Mutations of a minibinder against a DUF4286 family protein

The target was a DUF4286 family protein from Pseudomonadota.

Target sequence: MSVAPHLLVVAVQVDPAVEKDWNDWYDKVHLPDIAGCPGFLSGARYQSVDEKGERHYLTVYELSNPDALKTSEFAKLRGWGPFVGKVTYTSRCYSRLTGEKAGS

Starting binder: SEEERRRLERWAENFIEAYERDPGALLLNEFRWMVRIYRELRALDPGGPRVRRLREIIQRLIRDPEFRELYEELQ

Predicted complex (target, then binder):
């Protein structure tokens, strides 16, 4: 399996009052929608708890090219939908510097 | 169900709050969800205050051609 040439990385904290609904929406609607856009190869969500006990979420989308972020399809689907204003996040596109394929 | 109605009302209130705080923060995806929630809530409570307010917000947002185009696609 090749290492993707580009990633869109979204780091998120969400208002605890909507967290359950937001996770359900993200898993069932938003992740499939975004990952289905042209130039998106895959999408996965991750979680972590820091030393202060705060929960952090991370979404990693693999992209075939950075122009995937410039399509009308992505423009219509990006954002937080019904959770606008309840999410603190960063979103950044990374281009691969080097890649190493584990044991194939 | 009553649980679904409460969720729609919470989501509607969140859209209204977000618009009032910063109308420019609403992207096309927020708008698409807003229209969906507006229609579902209108079916359950057609004269409700949240339905009336969302209708006003939608009418203001579709002054932008991009939002209007999306609105027409959603009809």
């Amino acid at each position: 399996m090749s290492v993707a040439p580009h990633l869109l990385v979204v780091a998120v904290q969400v208002d605890p009052a909507v967290e359950k609904d937001w996770n359900d929406w993200y898993d069932k609607v938003h992740l499939p929608d975004i990952a289905g856009c042209p130039g998106f190869l895959s999408g996965a969500r991750y979680q972590s708890v820091d030393e202060k006990g705060e929960r952090h979420y991370l979404t990693v989308y693999e992209l075939s090219n950075p122009d995937a972020l410039k399509t009308s399809e992505f423009a219509k689907l990006r954002g937080w939908g019904p959770f606008v204003g309840k999410v603190t996040y960063t979103s950044r596109c990374y281009s691969r510097l080097t890649g190493e394929k584990a044991g194939s | 169900s009553e649980e679904e109605r409460r969720r729609l009302e919470r989501w509607a209130e969140n859209f209204i709050e977000a618009y009032e705080r910063d109308p420019g923060a609403l992207l096309l995806n927020e708008f698409r969800w807003m229209v969906r929630i507006y229609r579902e809530l209108r079916a359950l409570d057609p004269g409700g205050p949240r339905v009336r307010r969302l209708r006003e917000i939608i009418q203001r947002l579709i002054r932008d051609p991009e939002f209007r185009e999306l609105y027409e696609e959603l009809q």

None of these binders was made or assayed; all structures and effects on binding are predictions.

1. Given R10K/E30K, the model expected greatly diminished binding. In the starting binder, Arg10 on helix 1 formed a salt bridge with target Asp21, and Glu30 on helix 2 hydrogen-bonded to the backbone of target Trp80 and Gly81. Lysine cannot accept such hydrogen bonds, a plausible cause, but the mutant could not be placed reliably and the two effects were not separated.

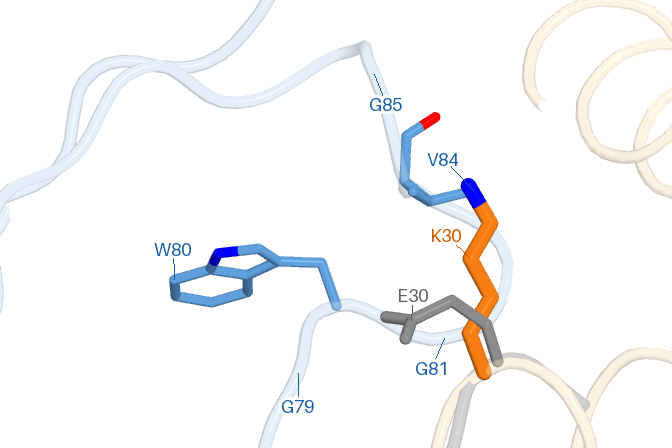
E30K laid onto the earlier design's pose near target Trp80, Gly81 and Val84, with the old side chain gray, the new one orange and target residues blue. These views use one predicted model apiece and draw its polar contacts as dashes; the text goes by what most predictions agree on, which may be fewer bonds.

2. With A25V/L27G in its loop, the binder was predicted to bind about as before. Val25 leaned on target Val84, which Ala25 had only grazed, but binder Ala18 lost that contact, and removing the Leu27 side chain ended its packing against target Arg78. The starting design remained the current lead.

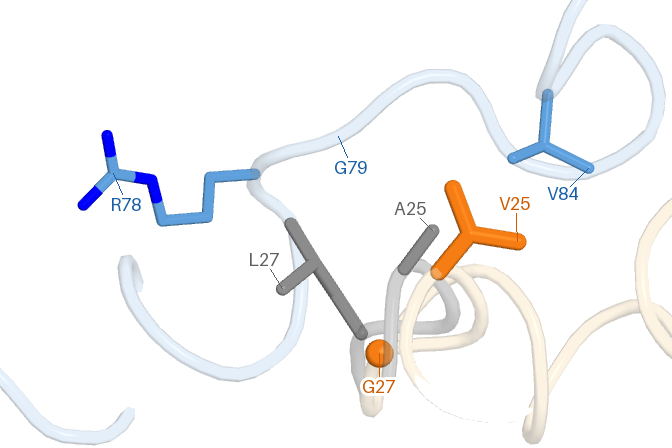
A25V/L27G with target Arg78, Gly79 and Val84.

3. The A25G mutant was modelled as roughly as good a binder as the current lead. The marginal contact with target Val84 disappeared, and binder Asn29 replaced Glu30 in bonding to the target Gly81 backbone. The Ala25 methyl group seemed dispensable.

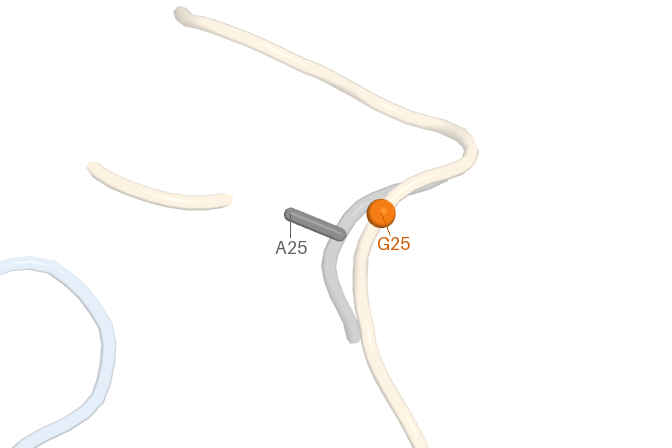
A25G, with no target residue near enough to be drawn.

4. When the binder took on R10M, the predicted result was a large loss of binding. Uncharged methionine gave up the salt bridge with target Asp21 and scarcely reached that residue. The loss may have been costly because, in this mutant, no new contact made up for it.

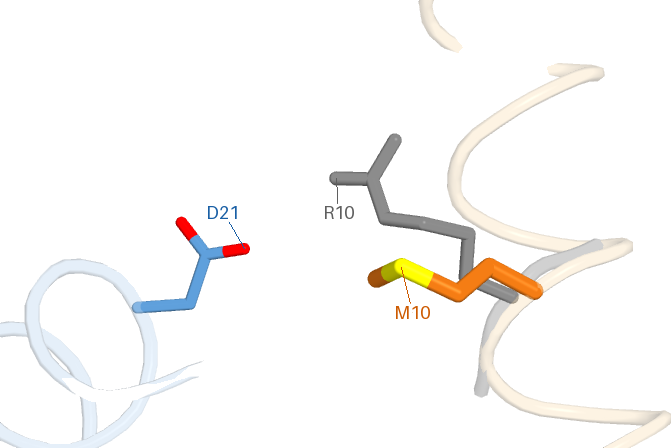
R10M with target Asp21.

5. The N14F mutant lost predicted affinity. On helix 1, Asn14 had hydrogen-bonded to the backbone of target Pro82 and Val84. Phenylalanine lay against target Val18, Pro82 and Lys86 but could not form those bonds. Binder Phe15, Ala18 and Leu26 also lost contact with target Val84, suggesting that the ring disturbed the surrounding fit.

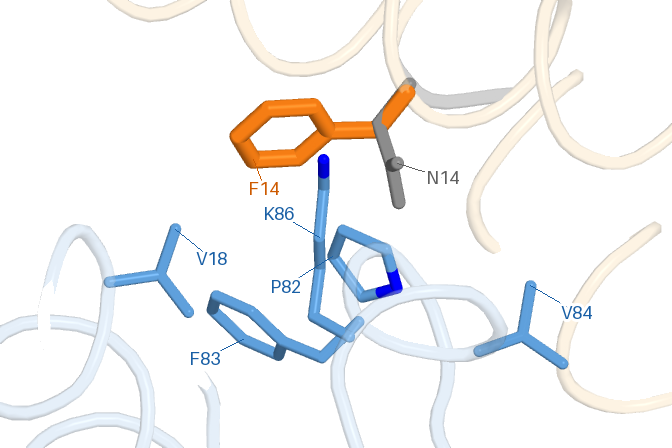
N14F with target Val18, Pro82, Val84 and Lys86.

6. Given R10M/I37T, the model expected improved binding, and this mutant became the current lead. Binder Met10, Arg7 and Trp11 gathered around target Asp21, with Trp11 donating a hydrogen bond. Binder Asn14 lost its bond to target Val84, and binder Glu73 its salt bridge to target Lys76. Since R10M alone had fared poorly, I37T made the difference in that background. However, position 37 on helix 2 made no lasting target contact before or after, so the contacts did not reveal how.

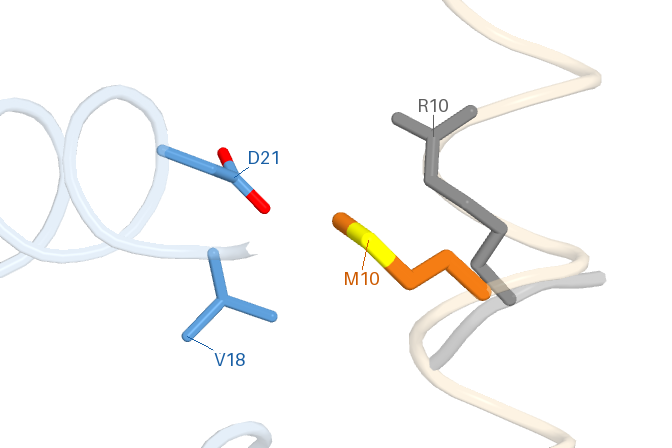
R10M with target Val18 and Asp21.

7. Once G48S was introduced, the binder was predicted to hold the target much as before. Neither glycine nor serine at this loop position engaged the target consistently, and the mutation was not kept.

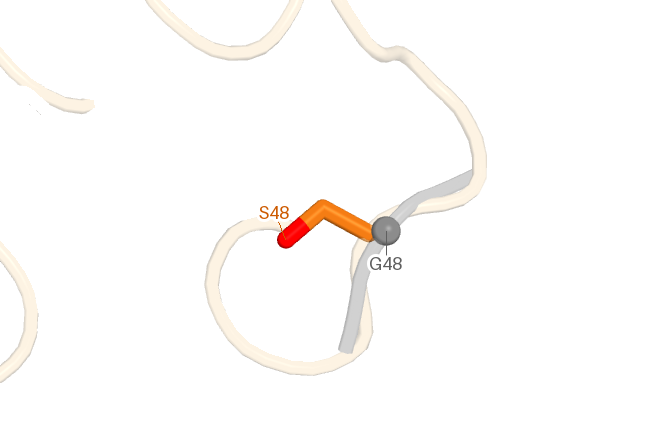
G48S, with no target residue within drawing range.

8. The F15Y/E30Q mutant was modelled as a far worse binder than the current lead. Phe15 on helix 1 had covered target Gly81, Pro82 and Val84, beside the backbone bonds made by binder Glu30. An added hydroxyl in this nonpolar contact, or the loss of the carboxylate, could have been responsible. No reliable bound structure emerged, and neither mutation was examined alone.

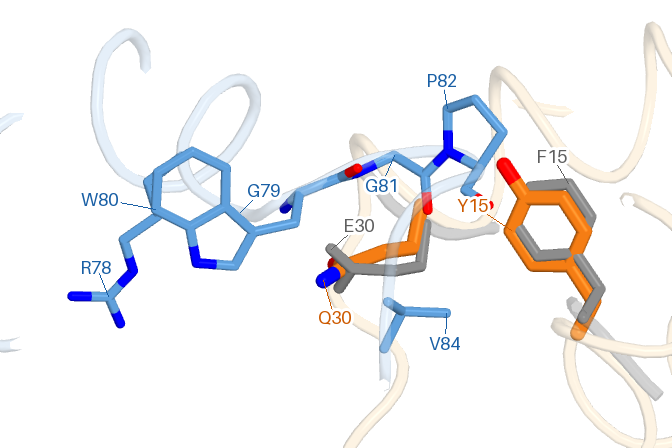
F15Y/E30Q with target Trp80, Gly81, Pro82 and Val84.

9. Introducing L28Q left computed binding about steady. On helix 2, glutamine rested against target Lys76 as leucine had, suggesting that this contact did not require a hydrophobic residue. Leu28 was retained.

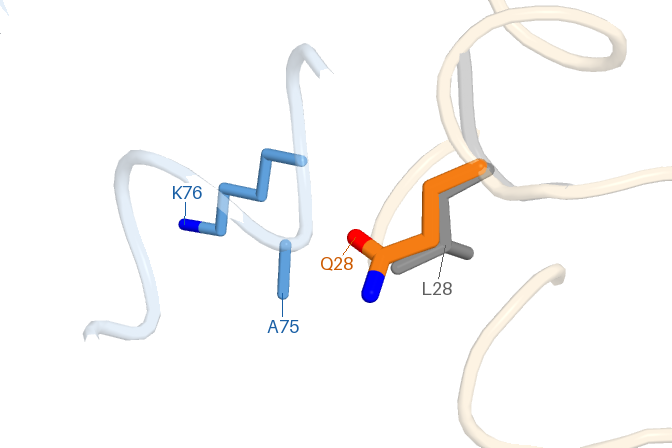
L28Q with target Ala75 and Lys76.

10. When the binder took on W11Y, the predicted result was an improvement in binding, and the mutation joined the current lead. Tyrosine preserved the packing of helix 1 against target Pro82 and Phe83 but gave up the contacts with target Asp21. Binder Arg6 now formed a salt bridge with that aspartate as binder Arg7 left it, and binder Met10 reached target Val18 and Phe83. The smaller ring may have let its neighbors settle more favorably.

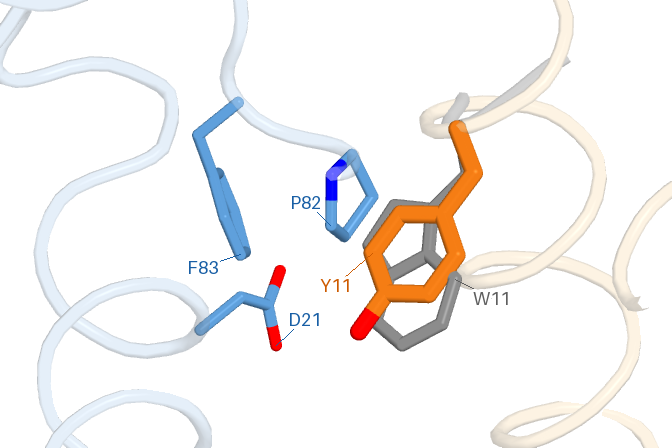
W11Y with target Asp21, Pro82 and Phe83.

11. The M10R reversion lost predicted affinity. Arg10 recovered its salt bridge with target Asp21, but the bridge from binder Arg6 vanished, as did methionine's contacts with target Val18 and Phe83. In this background, arginine apparently exchanged one ion pair for another at the cost of hydrophobic packing, and Met10 stayed.

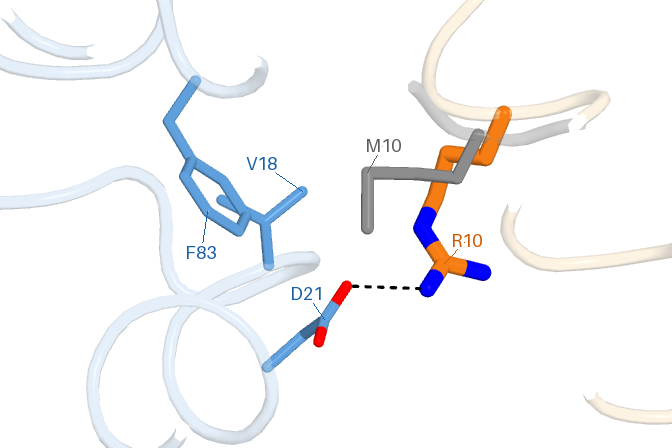
M10R with target Val18, Asp21 and Phe83.

12. Given F15M, the model expected essentially unaltered binding. Methionine kept the contact with target Pro82 while losing those with Gly81 and Val84. An aromatic ring therefore seemed unnecessary, although the current lead kept it.

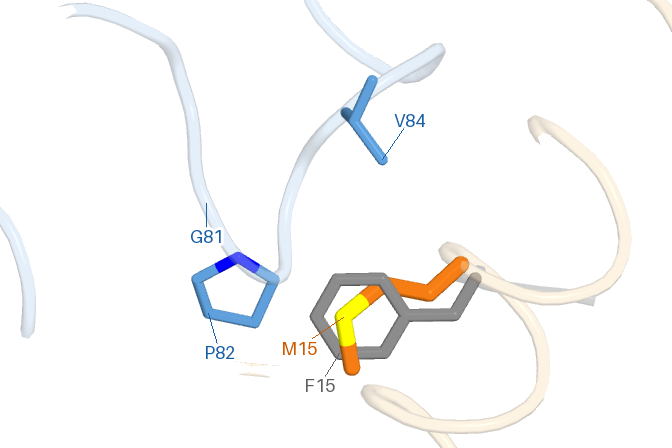
F15M with target Gly81, Pro82 and Val84.

13. With L27A in place, the binder was predicted to bind about as tightly as before. The shortened loop side chain no longer reached target Arg78, suggesting, in line with mutant 2, that this packing contributed little.

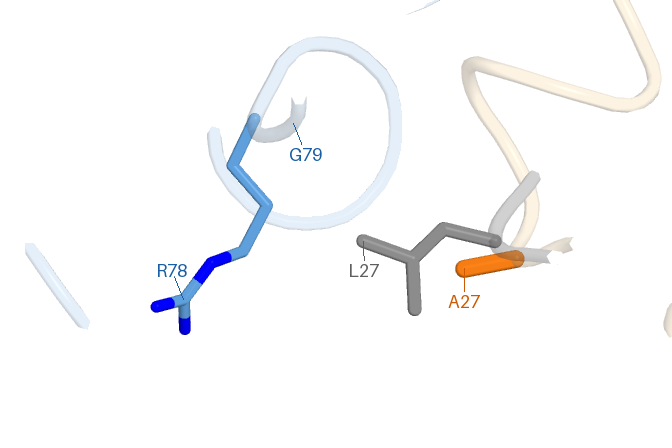
L27A with target Arg78 and Gly79.

14. The A18W mutant was modelled as a worse binder than the current lead. Ala18 on helix 1 had sat against target Val84. Tryptophan touched both Val84 and Gly85, and binder Asn14 regained its bond to the Val84 backbone. However, binder Met10 parted from target Phe83, binder Leu26 parted from target Val84, and binder Glu30 lost its bond to target Gly81. The bulky indole probably shifted the wider interface.

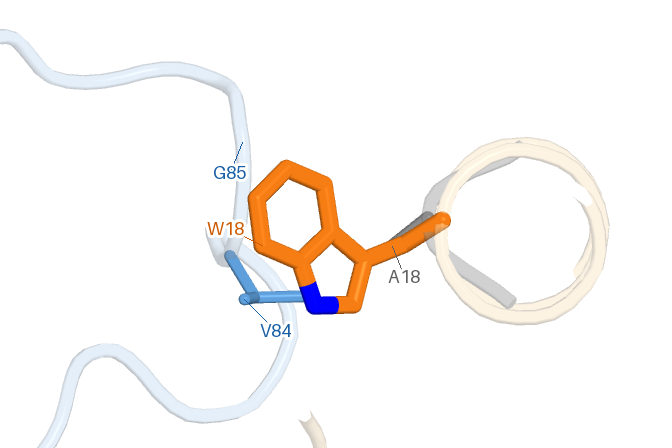
A18W with target Val84 and Gly85.

15. Introducing L27D gave roughly steady computed binding. Aspartate replaced leucine's packing against target Arg78 with a salt bridge. Nearby, binder Asn29 traded its backbone bond to target Leu77 for bonds to Ala75 and Arg78, and took over the target Lys76 contact from binder Leu28. The complementary charge brought no clear net benefit and was not carried forward.

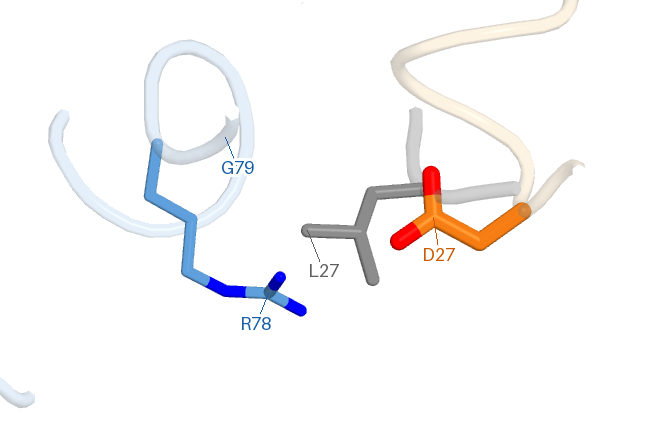
L27D with target Arg78 and Gly79.

16. When the binder took on F15L/L26I, the predicted result was no appreciable change in binding. Like methionine, Leu15 retained only the contact with target Pro82. In the binder's loop, Ile26 lacked leucine's contact with target Val84, and Leu27 left target Arg78. These contacts appeared expendable, and the current lead stood.

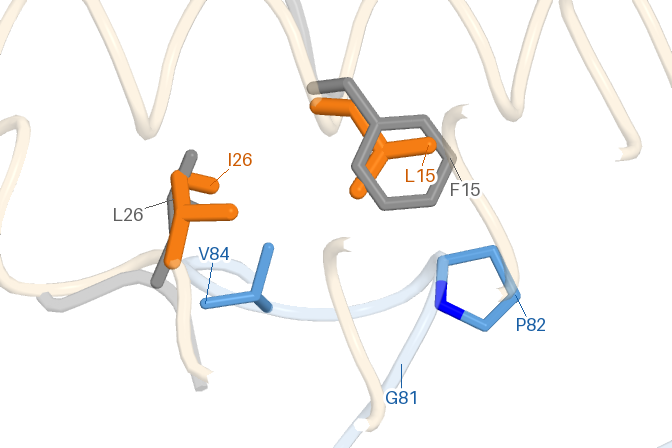
F15L/L26I with target Gly81, Pro82 and Val84.

The best design was mutant 10, which carried R10M/W11Y/I37T and was predicted to bind far better than the starting binder, with a confidently modelled interface.

Final binder: SEEERRRLEMYAENFIEAYERDPGALLLNEFRWMVRTYRELRALDPGGPRVRRLREIIQRLIRDPEFRELYEELQ

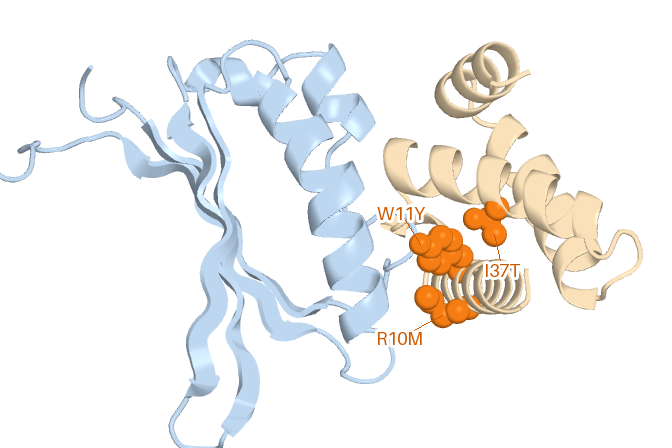
The final complex, with the target pale blue, the binder pale orange and side chains that differ from the start shown as orange spheres.

Overall, the predictions favored a binder that met the target's Trp80 to Val84 loop with nonpolar packing and hydrogen bonds to its backbone. Binder Asn14 and Glu30 supplied those bonds. Every mutant replacing either fared worse, although Glu30 was never changed alone. Tyrosine was preferred to tryptophan at binder position 11, against target Pro82 and Phe83, while position 15 accepted phenylalanine, methionine or leucine, all hydrophobic and able to reach that proline. Binder Trp33 lay against target Trp25, Gly81 and Pro82, but its importance was not probed.

Around target Val18 and Asp21, the favored arrangement paired packing by binder Met10 with a salt bridge from binder Arg6. This depended on context: methionine was favored alongside Thr37 and Tyr11 but was harmful alone in the starting binder. The predictions argued against large aromatic residues at binder positions 14 and 18, where new contacts came at the expense of existing ones. Binder positions 25 to 28 and 48 tolerated the substitutions tried, but none, even one adding a salt bridge, improved predicted binding.